# Editing a nanobody against Bordetella parapertussis azurin

The target was azurin, a small copper protein: AECSVDIAGTDQMQFDKKAIEVSKSCKQFTVNLKHTGKLPRNVMGHNWVLTKTADMQAVEKDGIAAGLDNQYLKAGDTRVLAHTKVLGGGESDSVTFDVAKLAAGDDYTFFCSFPGHGALMKGTLKLVD

The starting nanobody was: QVQLQESGGGLVQPGGSLRLSCAASGFTSGDLLLSWVRQAPGEGREWVSVINPLVGSIYYVDSVKGRFTIARDNVKNTLYLLMDSLKSDDTAVYYCAKFVRLPSGGVRLYWGQGTQVTVSS

The site was a largely hydrophobic patch, including azurin's Met13, Leu39, Val43, Met44 and Pro115, with polar Asp11 and Asn42 alongside. All three binder CDRs and framework Trp47 touched it.

Nothing here was made or assayed; structures and binding outcomes alike were computed. Numbering is sequential along each chain, not an antibody scheme, and "the parent sequence" means the best design at that point.

## Trial 1: T28N+V55T

Predicted binding for T28N+V55T showed a gain over the parent sequence, and both edits were kept. CDR1 position 28 made no steady contact either way. In CDR2, Thr55 gave up valine's contact with target Pro115 and only grazed Asn42 and Tyr72. Among other shifts, binder Trp47 gained a hydrogen bond to target Asp11, while binder Asn52 lost one to the target's Val43 backbone. Neither edit could be credited alone.

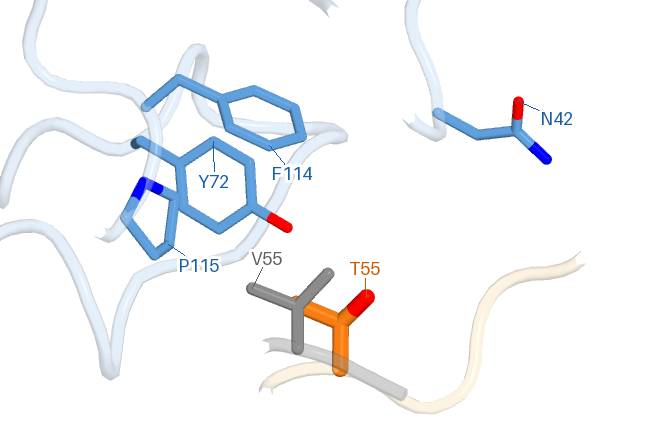
V55T near target Asn42, Tyr72, Phe114 and Pro115, with the old side chain gray, the new one orange and target residues blue. Each close-up shows one of several predicted models, with close polar atoms joined by dashes; the discussion ignores those that don't recur across predictions.

## Trial 2: V50F+N52L+Y59W

This variant was expected to bind far more weakly than the parent sequence. In CDR2, Val50 and Tyr59 had rested against target Leu39 and Val43, while Asn52 had only brushed azurin. The variant could not be placed reliably; perhaps the larger rings crowded that surface.

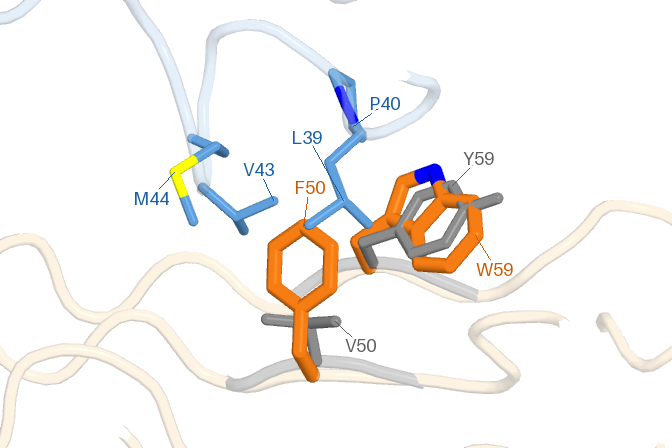
Y59W and V50F laid onto the earlier pose, beside target Leu39, Pro40, Val43 and Met44.

## Trial 3: T55D+R101F

With T55D+R101F, the modelled binder held azurin much less firmly. Asp55 lost threonine's light contacts, and CDR3 position 101 skimmed target Gly116 instead of Ala119. Binder Leu33 and Phe99 lost target Val43 and Met44, respectively. A carboxylate may have been costly beside a hydrophobic patch, but this trial did not separate the edits.

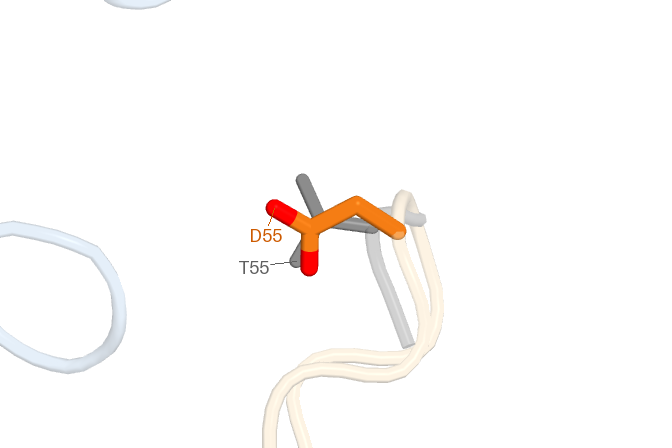
T55D with the old binder laid onto the new pose and no target residue close enough to draw.

## Trial 4: I58R+G105K+V107W

The thing to know about this combination is that it greatly weakened the predicted interaction. CDR2 Arg58 remained peripheral, CDR3 Lys105 lost glycine's faint touch on target Ala119, and Trp107 met target Leu120 as valine had. These small contact changes did not explain the loss.

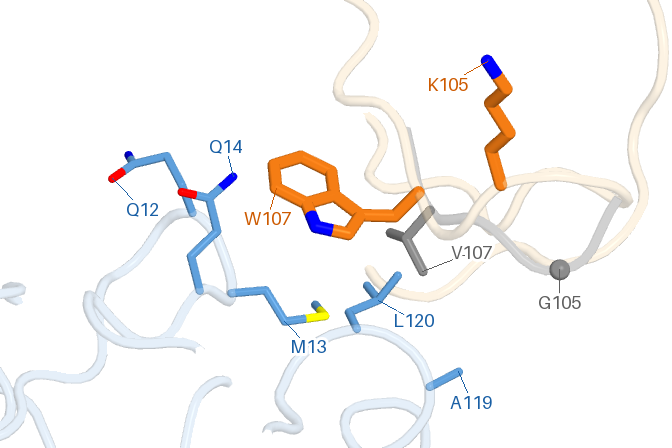
V107W and G105K near target Gln12, Met13, Gln14, Ala119 and Leu120.

## Trial 5: S57Q+Y59F+V107M

The computed affinity with these edits trailed the parent sequence's by a wide margin. Binder Ser57 had hydrogen-bonded to the target's Asn42 backbone, Tyr59 had covered target Leu39, Pro40 and Val43, and Val107 had met target Leu120. Glutamine may have been too long for serine's bond, but no dependable pose emerged to check.

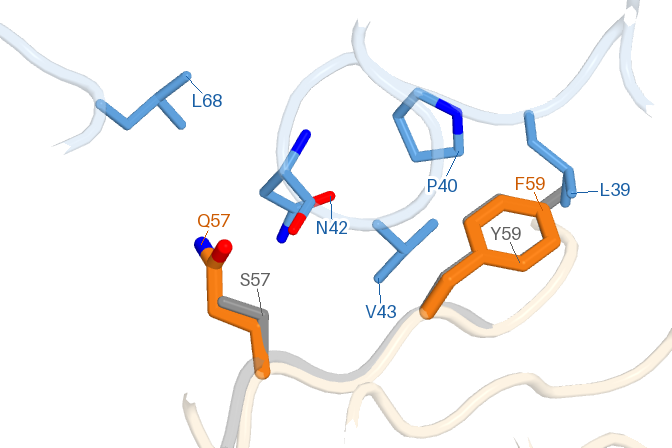
Y59F and S57Q laid onto the earlier pose, near target Leu39, Pro40, Asn42 and Val43.

## Trial 6: L33Y+V107Y

Predicted binding for L33Y+V107Y showed a loss relative to the parent sequence. CDR1 Tyr33 kept leucine's contact with target Val43, reached Met44, and hydrogen-bonded to His117 and the Val43 backbone. Binder position 107 moved from target Leu120 to Ala119. Binder Phe99 lost target Met44, which may have offset the new bonds.

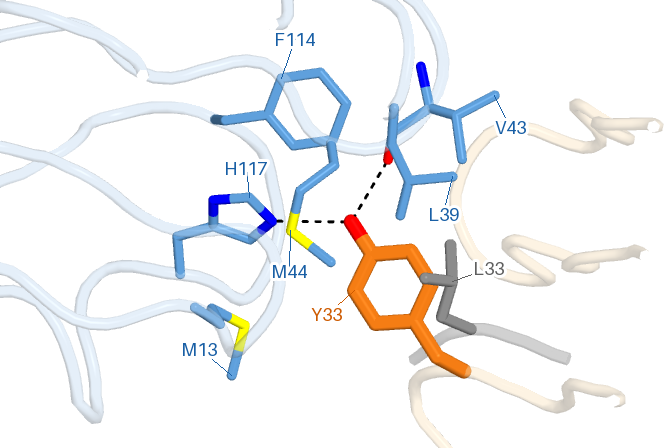
L33Y among target Met13, Val43, Met44 and His117.

## Trial 7: G30E+L33A

The G30E+L33A variant was expected to bind much more weakly than the parent sequence. In CDR1, Gly30 had made no lasting contact, whereas Leu33 had leaned on target Val43. Alanine plausibly left a gap, though the variant's placement was too uncertain to tell.

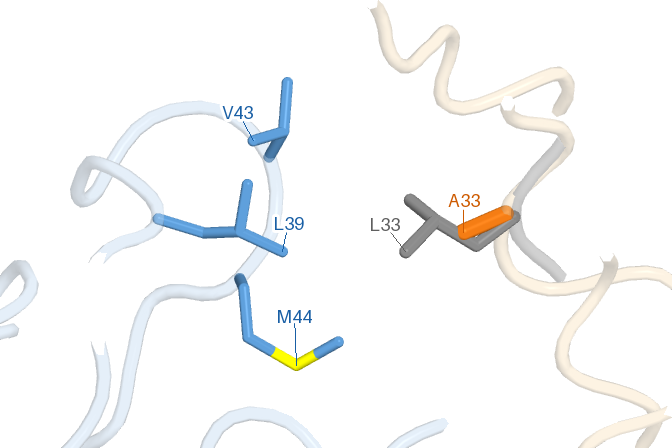
L33A laid onto the earlier pose, beside target Leu39, Val43 and Met44.

## Trial 8: L32W+G105I

With L32W+G105I, the binder was predicted to hold azurin far less firmly. CDR1 Leu32 had sat against target Met13 and Gly116, and Gly105 had just reached target Ala119. Either larger side chain might have obstructed the approach; no trustworthy complex resulted.

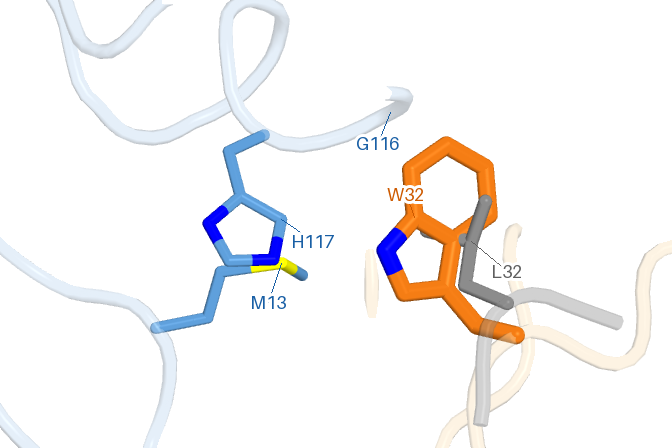
L32W near target Met13, Gly116 and His117.

## Trial 9: G30E+L32V+L33K

The main point about these edits is that they strengthened the predicted interaction, and all were carried forward. Glu30 made no steady contact, while the shorter Val32 kept target Gly116 but released Met13. Lys33 traded leucine's packing against target Val43 for hydrogen bonds to that backbone and His117, and lay along Met44 and His117. Binder Thr55 gained target Pro115, and binder Val107 exchanged target Leu120 for Met13.

Lysine's flexible hydrocarbon stem and polar tip plausibly suited this mixed surface, although its contribution was not isolated here.

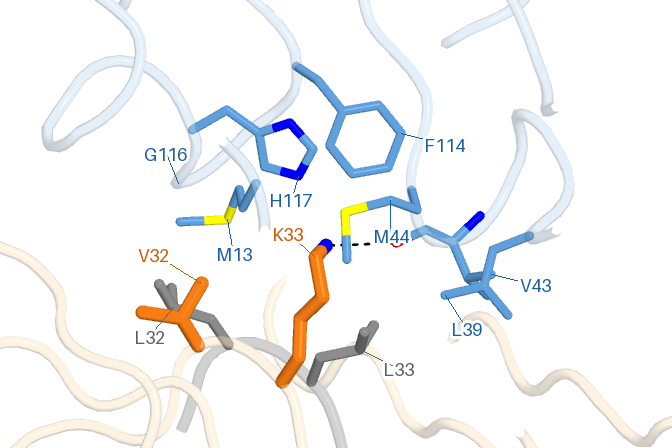
L33K and L32V among target Met13, Val43, Met44, Gly116 and His117.

## Trial 10: I58T+V107S

The modelled affinity with I58T+V107S fell far below that of the parent sequence. Where Ile58 had made only glancing contact, Thr58 formed a backbone hydrogen bond to target Asn42. Ser107 touched target Leu120 instead of Met13 and Ala119. Losing valine's nonpolar surface may have outweighed the added bond.

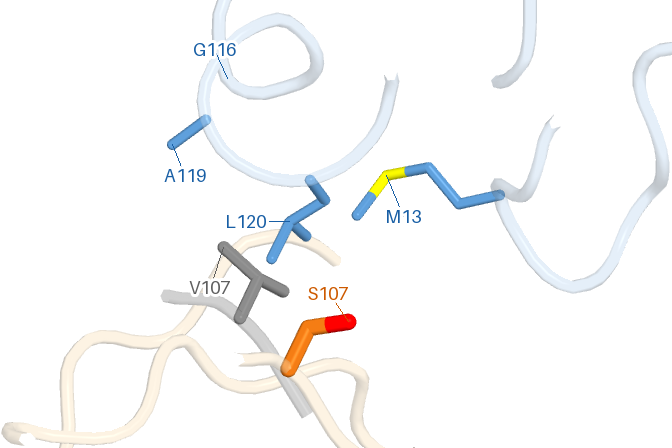
V107S near target Met13, Gly116, Ala119 and Leu120.

## Trial 11: K33W

The predicted result for K33W was a large loss of binding relative to the parent sequence. Tryptophan kept the bond to the target's Val43 backbone and touched Met13, Leu39 and Met44, but lost His117. Binder Ser57 and Phe99 stopped packing against target Asn42 and Met44, respectively, suggesting that the ring disturbed the wider interface.

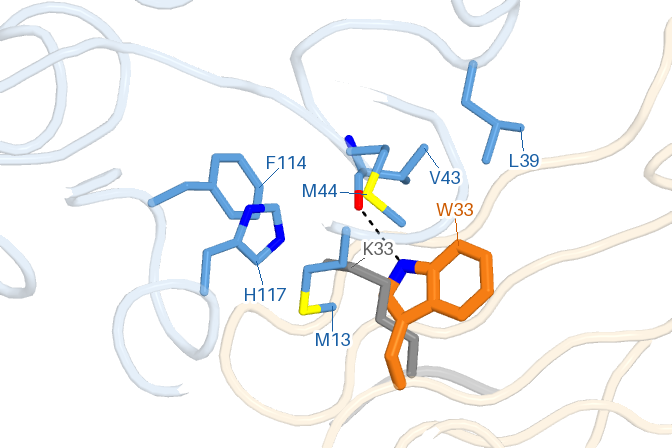
K33W among target Met13, Leu39, Val43, Met44 and His117.

## Trial 12: L54Y

L54Y was expected to bind about as well as the parent sequence and was not kept. CDR2 Tyr54 rested on target Pro115 as leucine had. Binder Asn52 replaced Ser57 in bonding to the target's Asn42 backbone and gained target Val43, while binder Thr55 lost target Pro115, apparently an even trade.

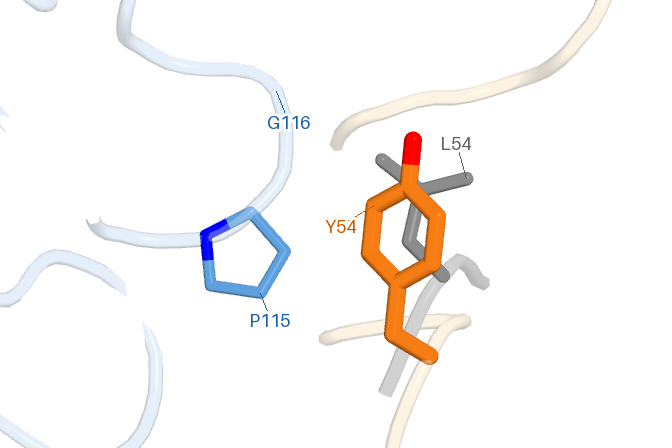
L54Y beside target Pro115 and Gly116.

## Trial 13: V107M

With V107M, the modelled binder held azurin much less firmly. Methionine retained valine's contacts with target Met13 and Ala119 and added Leu120, so the contacts did not explain the drop.

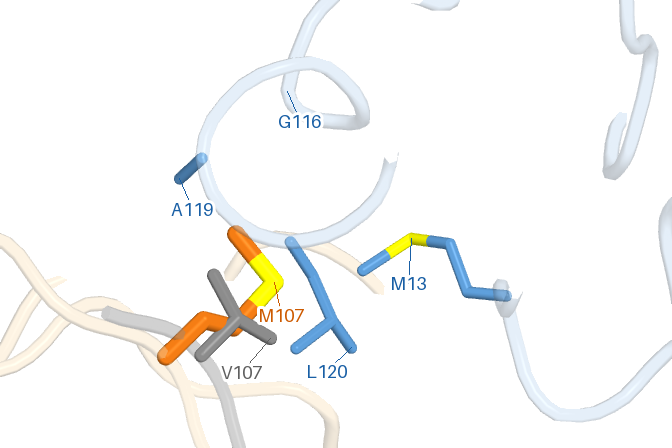
V107M near target Met13, Gly116, Ala119 and Leu120.

## Trial 14: K33Y

The thing to know about K33Y is that it sharply weakened the predicted interaction. Like lysine, tyrosine hydrogen-bonded to target His117 and the Val43 backbone. Yet binder Ser57 and Phe99 again lost their packing against target Asn42 and Met44. Lysine's slim shape or charge therefore seemed to matter beyond those bonds.

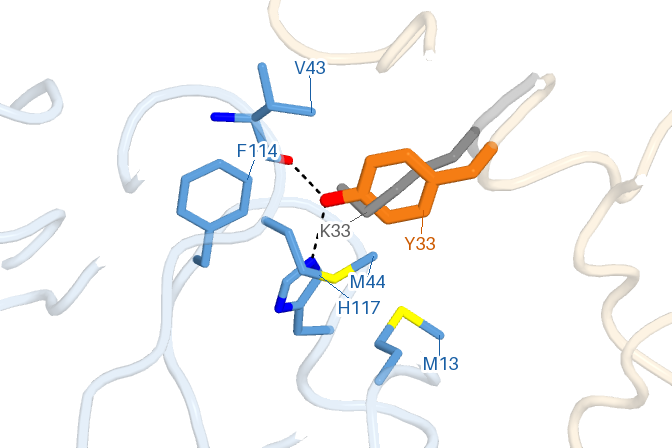
K33Y among target Met13, Val43, Met44, Phe114 and His117.

## Trial 15: F99Y

The computed affinity with F99Y lagged far behind that of the parent sequence. In CDR3, Tyr99 kept target Gln12 and Met13 and added hydrogen bonds to the Asp11 and Gln12 backbones, but lost Met44. Satisfying the hydroxyl may have drawn the ring off a more valuable hydrophobic contact.

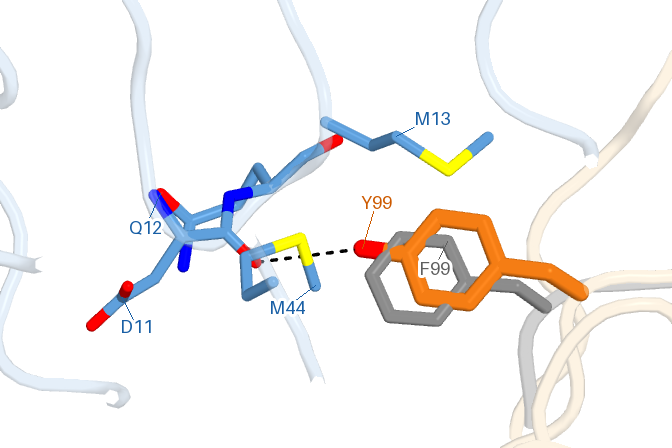
F99Y beside target Asp11, Gln12, Met13 and Met44.

## Trial 16: R101F

Predicted binding for R101F showed a gain over the parent sequence, and the edit was kept. Arginine had only skimmed target Gly116 and Ala119; phenylalanine settled against Gly116, whose exposed backbone plausibly suited a flat ring. Binder Thr55 also gained target Phe114. This pointed to T55D as the likelier problem in trial 3, although the parent sequence differed.

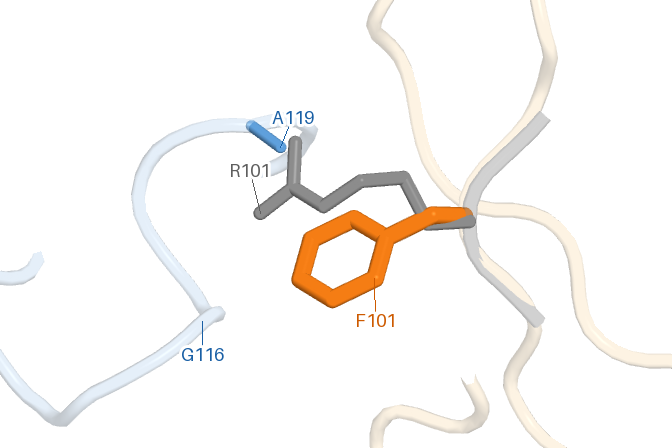
R101F beside target Gly116 and Ala119.

## What azurin wanted from a binder

The best design carried T28N+G30E+L32V+L33K+V55T+R101F and was predicted to bind far better than the start, with a confidently modelled interface.

Its sequence was: QVQLQESGGGLVQPGGSLRLSCAASGFNSEDVKLSWVRQAPGEGREWVSVINPLTGSIYYVDSVKGRFTIARDNVKNTLYLLMDSLKSDDTAVYYCAKFVFLPSGGVRLYWGQGTQVTVSS

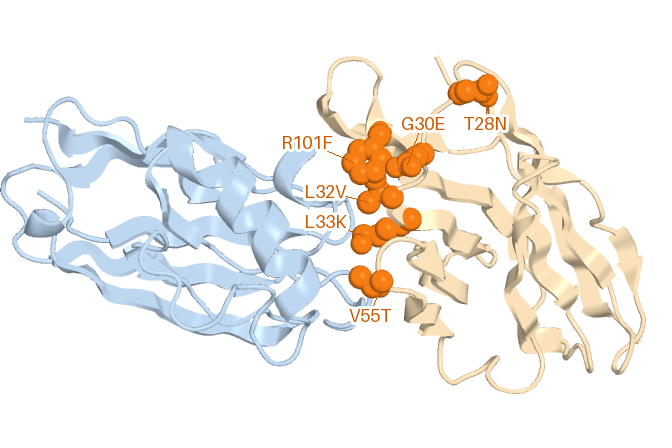
The final complex, with azurin pale blue, the binder pale orange and side chains that differ from the start as orange spheres.

The predictions favored a slender, polar-tipped lysine at binder position 33, bridging target His117 and the Val43 backbone. They also favored phenylalanine at 99 against target Met13 and Met44, phenylalanine at 101 over target Gly116, and compact valine at 107 beside target Met13. Binder Trp47, Val50 and Tyr59 covered target Leu39, binder Leu54 and Thr55 met target Pro115, and binder Ser57 bonded to target Asn42. Of these supporting positions, only 54 was varied alone, and it tolerated tyrosine.

The predictions disfavored aromatics at binder position 33, tyrosine at 99, methionine at 107 and, less certainly, aspartate at 55. Extra hydrogen bonds did not guarantee a gain, and every variant seen to lose the contact between binder position 99 and target Met44 was predicted to bind more weakly.